# A nanobody against a cupin barrel protein

The target is a Cupin 2 conserved barrel domain-containing protein from Alphaproteobacteria, possibly a single domain of it.

Target sequence: MELLEIYADADGETHFRRTEIEMELHDFAPPSQPINISKETASTSSLFLSAPPGWDEDFHPTPRKQLAVVLGGKATISVSDGDVIDVEPGNFLLLNDQDSKGHLTQVQGSENATFLLVGWVD

Starting nanobody: QVQLQESGGGSVQAGGSLRLSCVASGSGARIRNADWYRQAPGKQRELVAGILGGGRTRYGDFVKGRFTISRDNAKNTVYLQMDSLKPEDTAVYYCAAIIDLSPTYSRLYWGHGTQVTVSS

Backbone model:
């Protein structure tokens, strides 16, 4: 399983990178059959947000390392190196660009873009 | 090569008007989203106005209805009409645009900036 990450380099420029989420067969929920799961990651908090079209302002860094999961709508995400992705429901990414030039999120179309954010503990 | 070029900057007295243009050039390049930012000496860059591919616009709080962003897709151009200019609008104005290079590939480009100077 692939994880998309926004990270900051030593100069504060932001980039995308892709890493592998290692999956391993685990007896996660007996009496159900074993299932492939990732390594467990501790988390701090979770919240839902709903961004209306036009909400986006300027580049901003993440306030904390957090997983963002798109639940509804569509958005375009730009990083300071000029790379751009489009995200839609089912897409997710790790925001790891604290104290940097940040990223820009622009809601596409007329629907709100909705996200689940989960605080990520290393 | 894809380039964004701003024009239309200059000097004007307070209360005057300017129209900035941002033209994207390069084979196959199309502006999807575009934003105008400004930066005055010693200040942080701030959003002035933005326009999305679908035509939705947004404005920085300080604009207060004085500026209007628009686009002409046939000319691959975005405009900023600036009316009722104030000395505090003095800054370098930058165009930033997401440009579609192909149906599956887009990048964000910045222009080099155009100076706007408003005298009292």
């Amino acid at each position: 399983m692939e994880l998309l990450e926004i990270y900051a380099d030593a100069d504060g420029e932001t980039h995308f990178r892709r890493t592998e989420i290692e999956m391993e067969l685990h007896d996660f929920a007996p009496p159900s059959q074993p299932i492939n799961i990732s390594k467990e990651t501790a988390s701090t908090s979770s919240l839902f947000l709903s961004a209306p079209p036009g909400w986006d302002e300027d580049f901003h860094p993440t306030p904390r390392k957090q997983l963002a999961v798109v639940l509804g709508g569509k958005a375009t995400i730009s990083v300071s190196d000029g790379d751009v992705i489009d995200v839609e429901p089912g897409n997710f990414l790790l925001l790891n660009d604290q104290d940097s030039k940040g990223h820009l999120t622009q809601v596409q179309g007329s629907e709100n873009a909705t996200f689940l954010l989960v605080g990520w503990v290393d | 090569q894809v380039q964004l070029q701003e024009s239309g900057g200059g000097s004007v007295q307070a209360g005057g008007s300017l129209r900035l243009s941002c033209v994207a050039s390069g084979s196959g390049a199309r502006i999807r989203n575009a934003d105008w930012y400004r930066q005055a000496p010693g200040k942080q860059r701030e959003l002035v106005a933005g326009i999305l591919g679908g035509g939705r616009t947004r404005y920085g709080d300080f604009v207060k209805g004085r500026f209007t962003i628009s686009r002409d897709n046939a000319k691959n151009t975005v405009y900023l009409q600036m009316d009722s200019l104030k000395p505090e609008d003095t800054a370098v104005y930058y165009c930033a645009a997401i440009i579609d290079l192909s149906p599956t590939y887009s990048r964000l480009y910045w222009g080099h900036g155009t100076q706007v100077t408003v005298s009292s």

All structures here are computed, as is every verdict on whether binding improves, declines or holds; nothing is measured. Numbering runs sequentially along each chain, with no antibody scheme.

The nanobody starts with CDR3 lying along target residues D81 to V84 and reaching F59. CDR1 makes polar contacts with target T76, D86 and Q106, while CDR2 meets Q106 and the loop beginning at P53. Binder framework residues Y37, R45 and L47 cover target E57 and D58.

## CDR2 and CDR3 at the target's loops

The first variant combines R58V in CDR2 with R107M in CDR3. Binder R58 hydrogen-bonds to the backbone of target D56, while R107 bonds to the D81 backbone, rests on G82 and forms a salt bridge with D83. The variant is far inferior by the score and has no reliable pose. Losing two positive charges beside acidic loops is a plausible cause, though their effects cannot be separated.

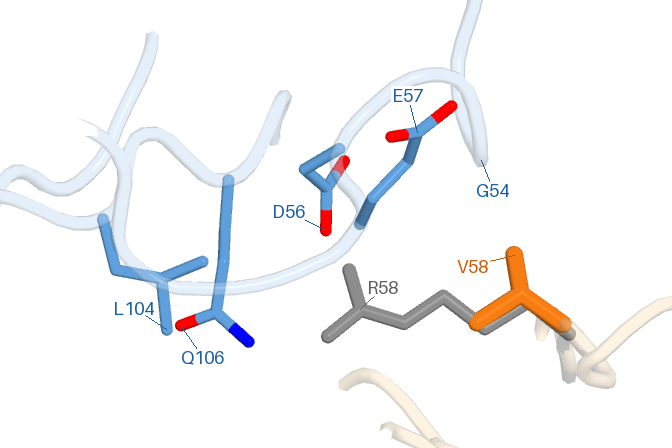
R58V overlaid on the earlier pose near target D56 and E57, with the old side chain gray, the new one orange and target residues blue. Only one of the repeated predictions is pictured each time, with dashes for its possible hydrogen bonds; the text goes by what most predictions agree on, which may be fewer bonds.

L108N changes a CDR3 leucine that lies against target F59 and G82 and shares a backbone hydrogen bond with G82. The modelled interaction gets much weaker, and the binder's placement becomes uncertain. Asparagine probably offers too little flat or nonpolar surface to cover F59.

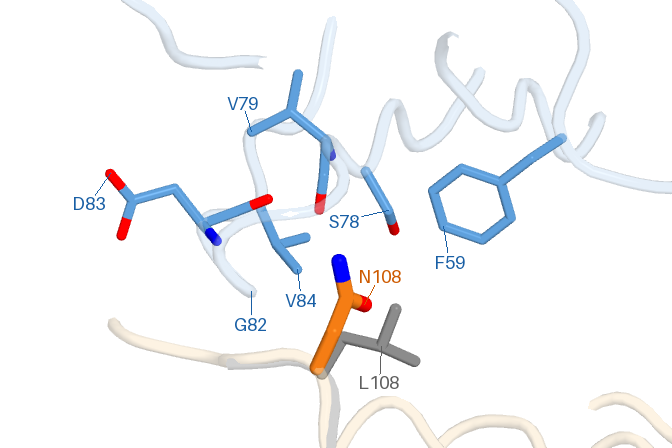
L108N overlaid on the earlier pose beside target F59, S78 and G82.

R56Y replaces a CDR2 arginine resting on target P53. This variant is superior by the score and becomes the best design so far. The tyrosine keeps that contact and adds a hydrogen bond to the P53 backbone, while binder R58 now touches target G54 and bonds to its backbone. Aromatic rings pair well with proline, which may explain the gain.

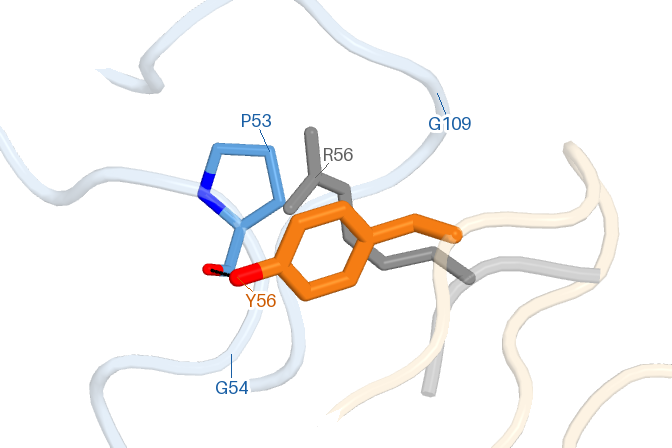
R56Y beside target P53, G54 and G109.

## The strands bearing V84 and Q106

I98P and S106T come together in CDR3, where I98 now leans on target T76 and S106 grazes V84. The modelled interaction weakens sharply, leaving no dependable pose. Proline may distort the loop, or the branched threonine may crowd it; either could be responsible.

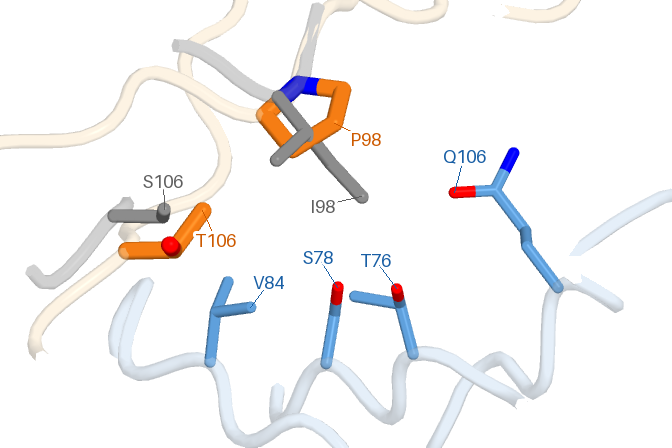
I98P and S106T overlaid on the earlier pose near target T76, S78 and V84.

L52F enlarges a CDR2 leucine that only brushes target P53, G54, Q106 and V107. By the score, the result is far inferior. The ring makes just glancing contact with Q106 and V107, and binder N33 loses its hydrogen bond to target Q106. In this setting, the extra bulk seems to disturb a neighbor without finding a seat of its own.

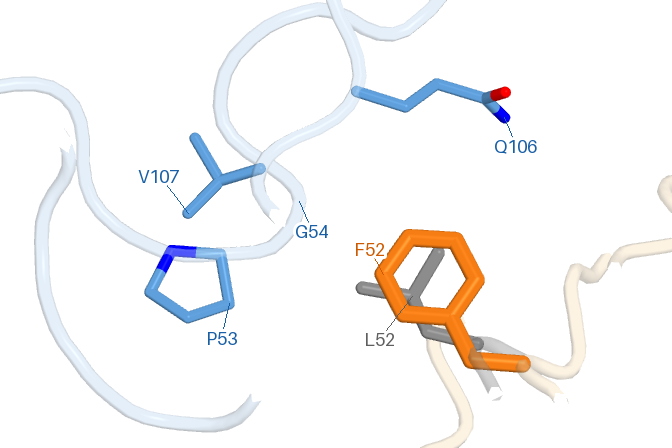
L52F near target P53, G54, Q106 and V107.

S106N alters the binder serine at the edge of target V84. The modelled interaction is much weaker, with no settled pose. A larger polar group may fit poorly beside the valine, although so faint an original contact explains little.

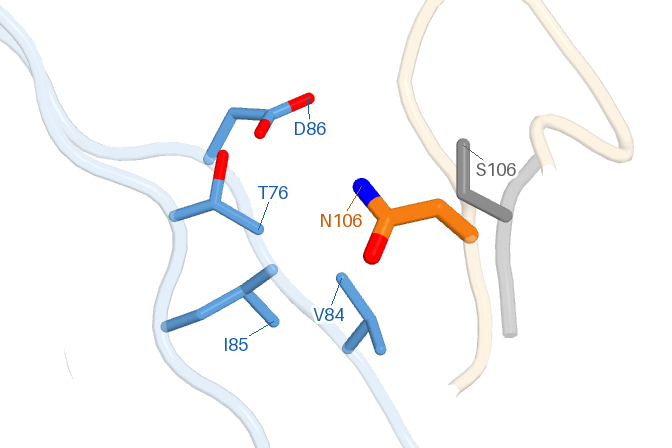
S106N overlaid on the earlier pose near target V84 and D86.

The next variant pairs L52F with G54D, both in CDR2. The leucine has only its light contacts around target Q106, and binder G54 has no steady partner. The modelled interaction gets stronger, and both substitutions are carried forward. F52 now sits against target Q106, while D54 just reaches G109. Since L52F alone does badly, the aspartate makes the difference in this background, perhaps by shaping the loop so that the ring fits. G54D is not tested alone.

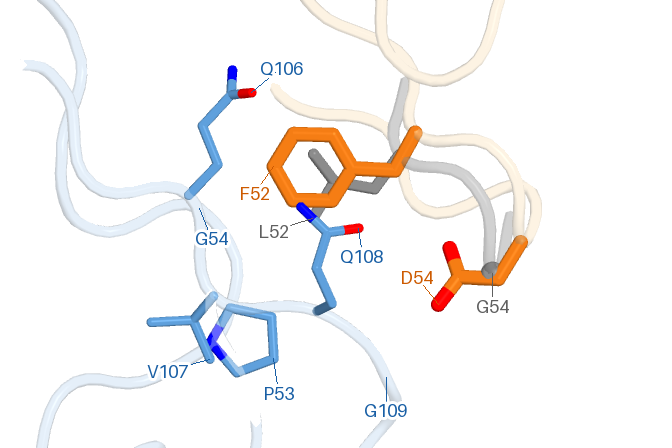
L52F and G54D near target Q106, V107 and G109.

## The CDR3 and CDR1 contacts

L108H changes the CDR3 leucine, which now covers target F59, S78 and G82. The variant is superior by the score, so H108 joins the best design so far. Histidine keeps all three contacts and the backbone bond to G82, and binder W110 now meets F59 too. A flat, partly polar ring plausibly suits a site bordered by both phenylalanine and serine.

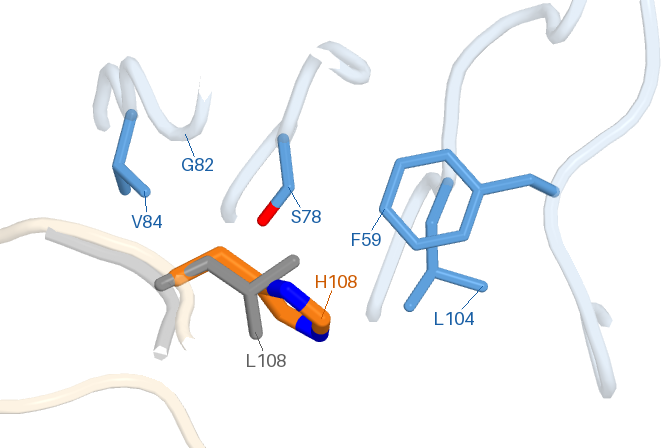
L108H among target F59, S78, G82 and L104.

F52L restores the CDR2 leucine, and I98F accompanies it in CDR3. Beforehand, F52 rests on target Q106 and I98 on T76 and V84. The pair makes the modelled interaction far weaker, and no convincing pose emerges. The loss could come from giving up the ring at 52, crowding position 98, or both.

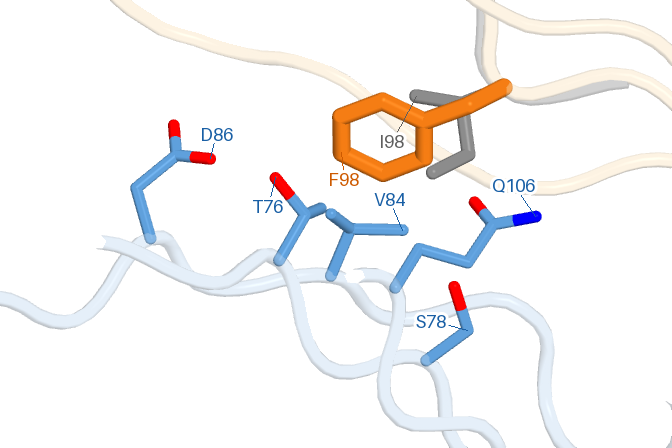
I98F overlaid on the earlier pose near target T76, S78 and V84.

R32L removes the CDR1 arginine that hydrogen-bonds to target T76 and forms a salt bridge with D86. This variant is far inferior by the score and cannot be placed with confidence. Leucine can make neither interaction, which suggests that they help anchor CDR1.

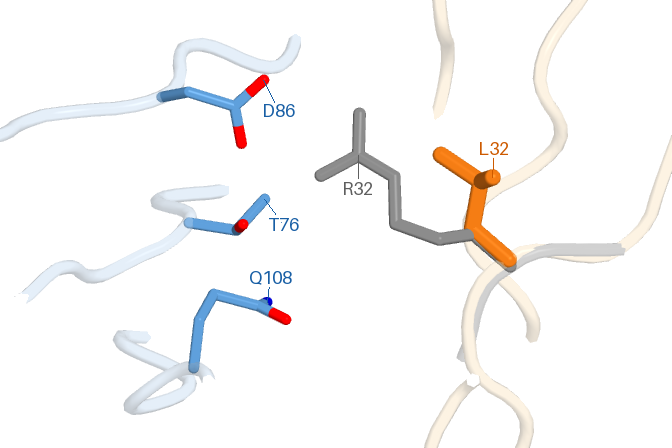
R32L overlaid on the earlier pose near target T76 and D86.

R107W puts tryptophan in place of the CDR3 arginine that engages target D81, G82 and D83. The modelled interaction becomes much weaker and the pose unreliable. A bulky neutral ring cannot replace the salt bridge to D83, which probably accounts for part of the loss.

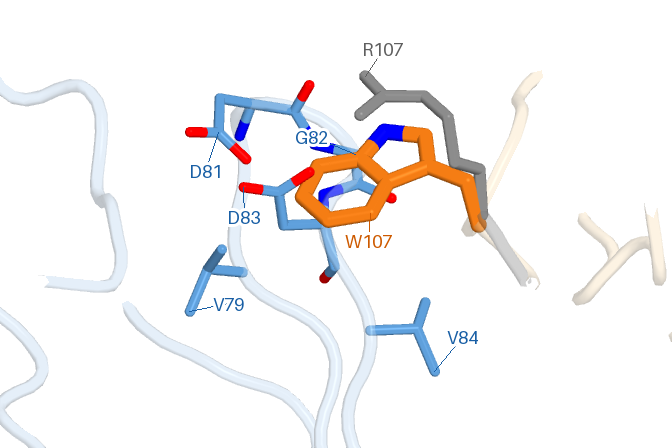
R107W overlaid on the earlier pose beside target D81, G82 and D83.

R32T and D35F are made together in CDR1. R32 holds target T76 and D86, and D35 hydrogen-bonds to Q106. The score rates the variant far inferior, and its position on the target is unresolved. Threonine cannot form the salt bridge, nor phenylalanine the side-chain hydrogen bond. Because replacing R32 alone is already costly, this says little about position 35.

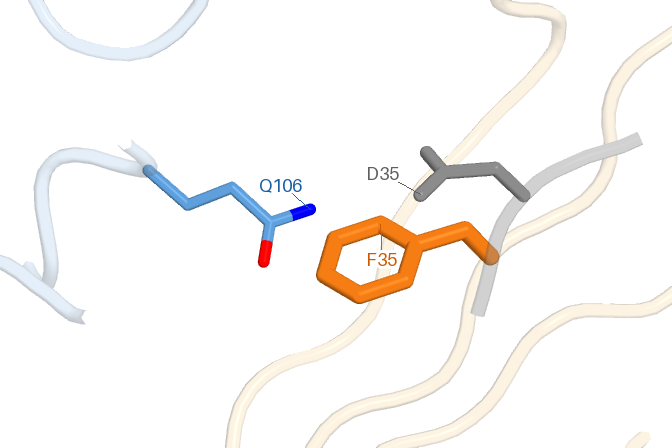
D35F near target Q106.

H108E brings a negative charge to the binder position that covers target F59, S78 and G82. The modelled interaction gets far weaker. Glutamate keeps the backbone bond and the F59 contact but no longer lies against S78 and G82; binder S106 also leaves V84, and W110 leaves F59. A flexible acid probably fills the site poorly and may be repelled by nearby target aspartates.

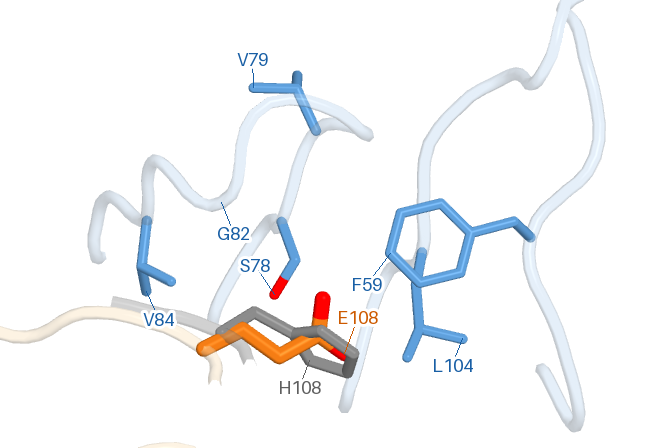
H108E beside target F59, S78, G82 and V84.

R107Y again replaces the binder arginine spanning target D81 to D83. This variant is far inferior by the score. Tyrosine lies along all three residues and keeps the bond to the D81 backbone, but the salt bridge disappears, as do the hydrogen bonds from binder R32 to T76 and Y56 to P53. Together with R107W, this suggests that surface contact cannot compensate for the missing charge.

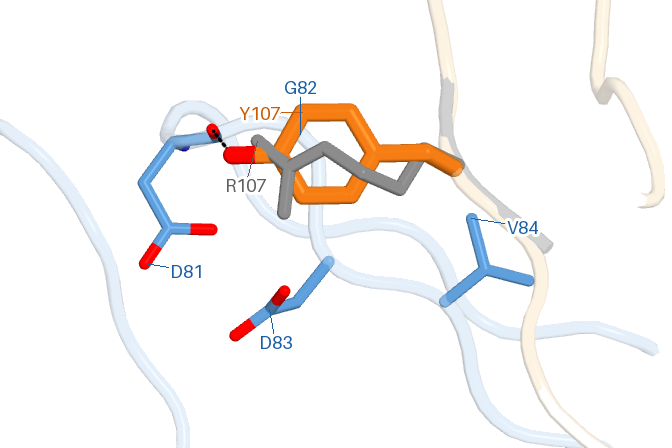
R107Y beside target D81, G82 and D83.

## The G54 loop, Q106 and F59

R58K swaps the CDR2 arginine, currently resting on target G54, for another basic residue. The modelled interaction is essentially unchanged, and the best design so far keeps R58. Lysine touches target G54 and E57, bonding to the backbone of the first and forming a salt bridge with the second. Binder D54 also bonds to the G109 backbone, and Y56 reaches target G54. These additions bring no clear benefit, perhaps because exposed polar groups are served about as well by water.

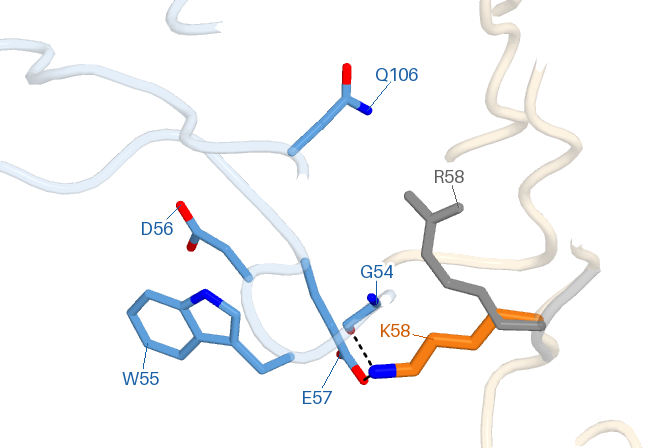
R58K near target G54, D56 and E57.

N33Y in CDR1 is combined with H108F in CDR3. N33 hydrogen-bonds to target Q106, while H108 covers F59, S78 and G82. The variant is inferior by the score, though less severely than the other losses. F108 keeps the histidine's contacts and adds target L104, and binder R58 gains bonds to the target backbone at G54 and D56. However, Y33 touches Q106 without a hydrogen bond, and binder F52 loses its contact there. Disruption around Q106 is a reasonable suspect, but neither substitution is isolated.

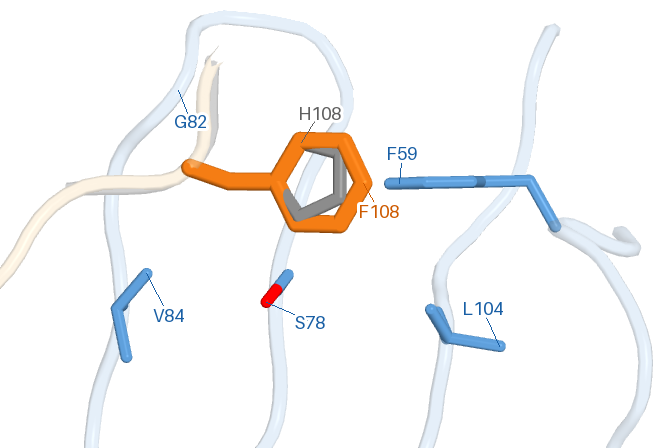
H108F among target F59, S78, G82 and L104.

## What this target asks of a binder

The best design overall carries L52F, G54D, R56Y and L108H. It is far superior to the start by the score, and its interface is predicted with confidence.

Final sequence: QVQLQESGGGSVQAGGSLRLSCVASGSGARIRNADWYRQAPGKQRELVAGIFGDGYTRYGDFVKGRFTISRDNAKNTVYLQMDSLKPEDTAVYYCAAIIDLSPTYSRHYWGHGTQVTVSS

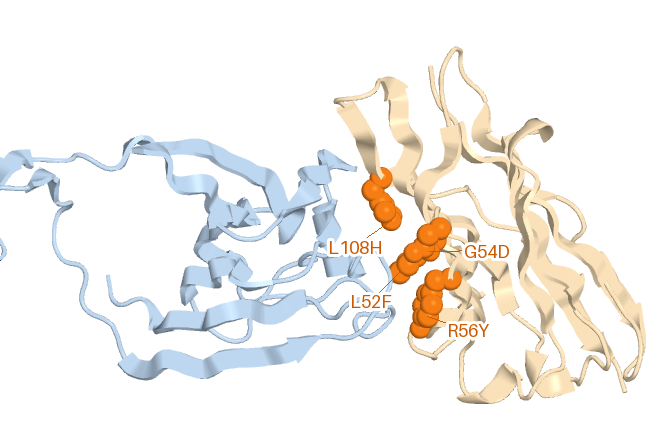
The final complex, with the target pale blue, the binder pale orange and side chains that differ from the start as orange spheres.

The predictions favor arginines at binder positions 32 and 107, paired with target D86 and D83. Position 108 does best with histidine, covering target F59, S78 and G82 alongside binder W110. In CDR2, they favor tyrosine at 56 against target P53, and phenylalanine at 52 against Q106 when D54 accompanies it. Position 58 accepts arginine or lysine.

The favored design also keeps binder N33 and D35 bonded to target Q106, I98 against T76 and V84, and the small S106 beside V84. Of these, only position 106 is varied alone. The framework contacts from Y37, R45 and L47 to target E57 and D58 are present at both start and finish but are untested.

The predictions argue against neutral replacements for R32 or R107, asparagine or glutamate at 108, asparagine at 106, and F52 without D54. Extra contacts alone do not ensure stronger modelled binding, particularly when they come at the expense of a salt bridge or the hydrogen bonds around target Q106.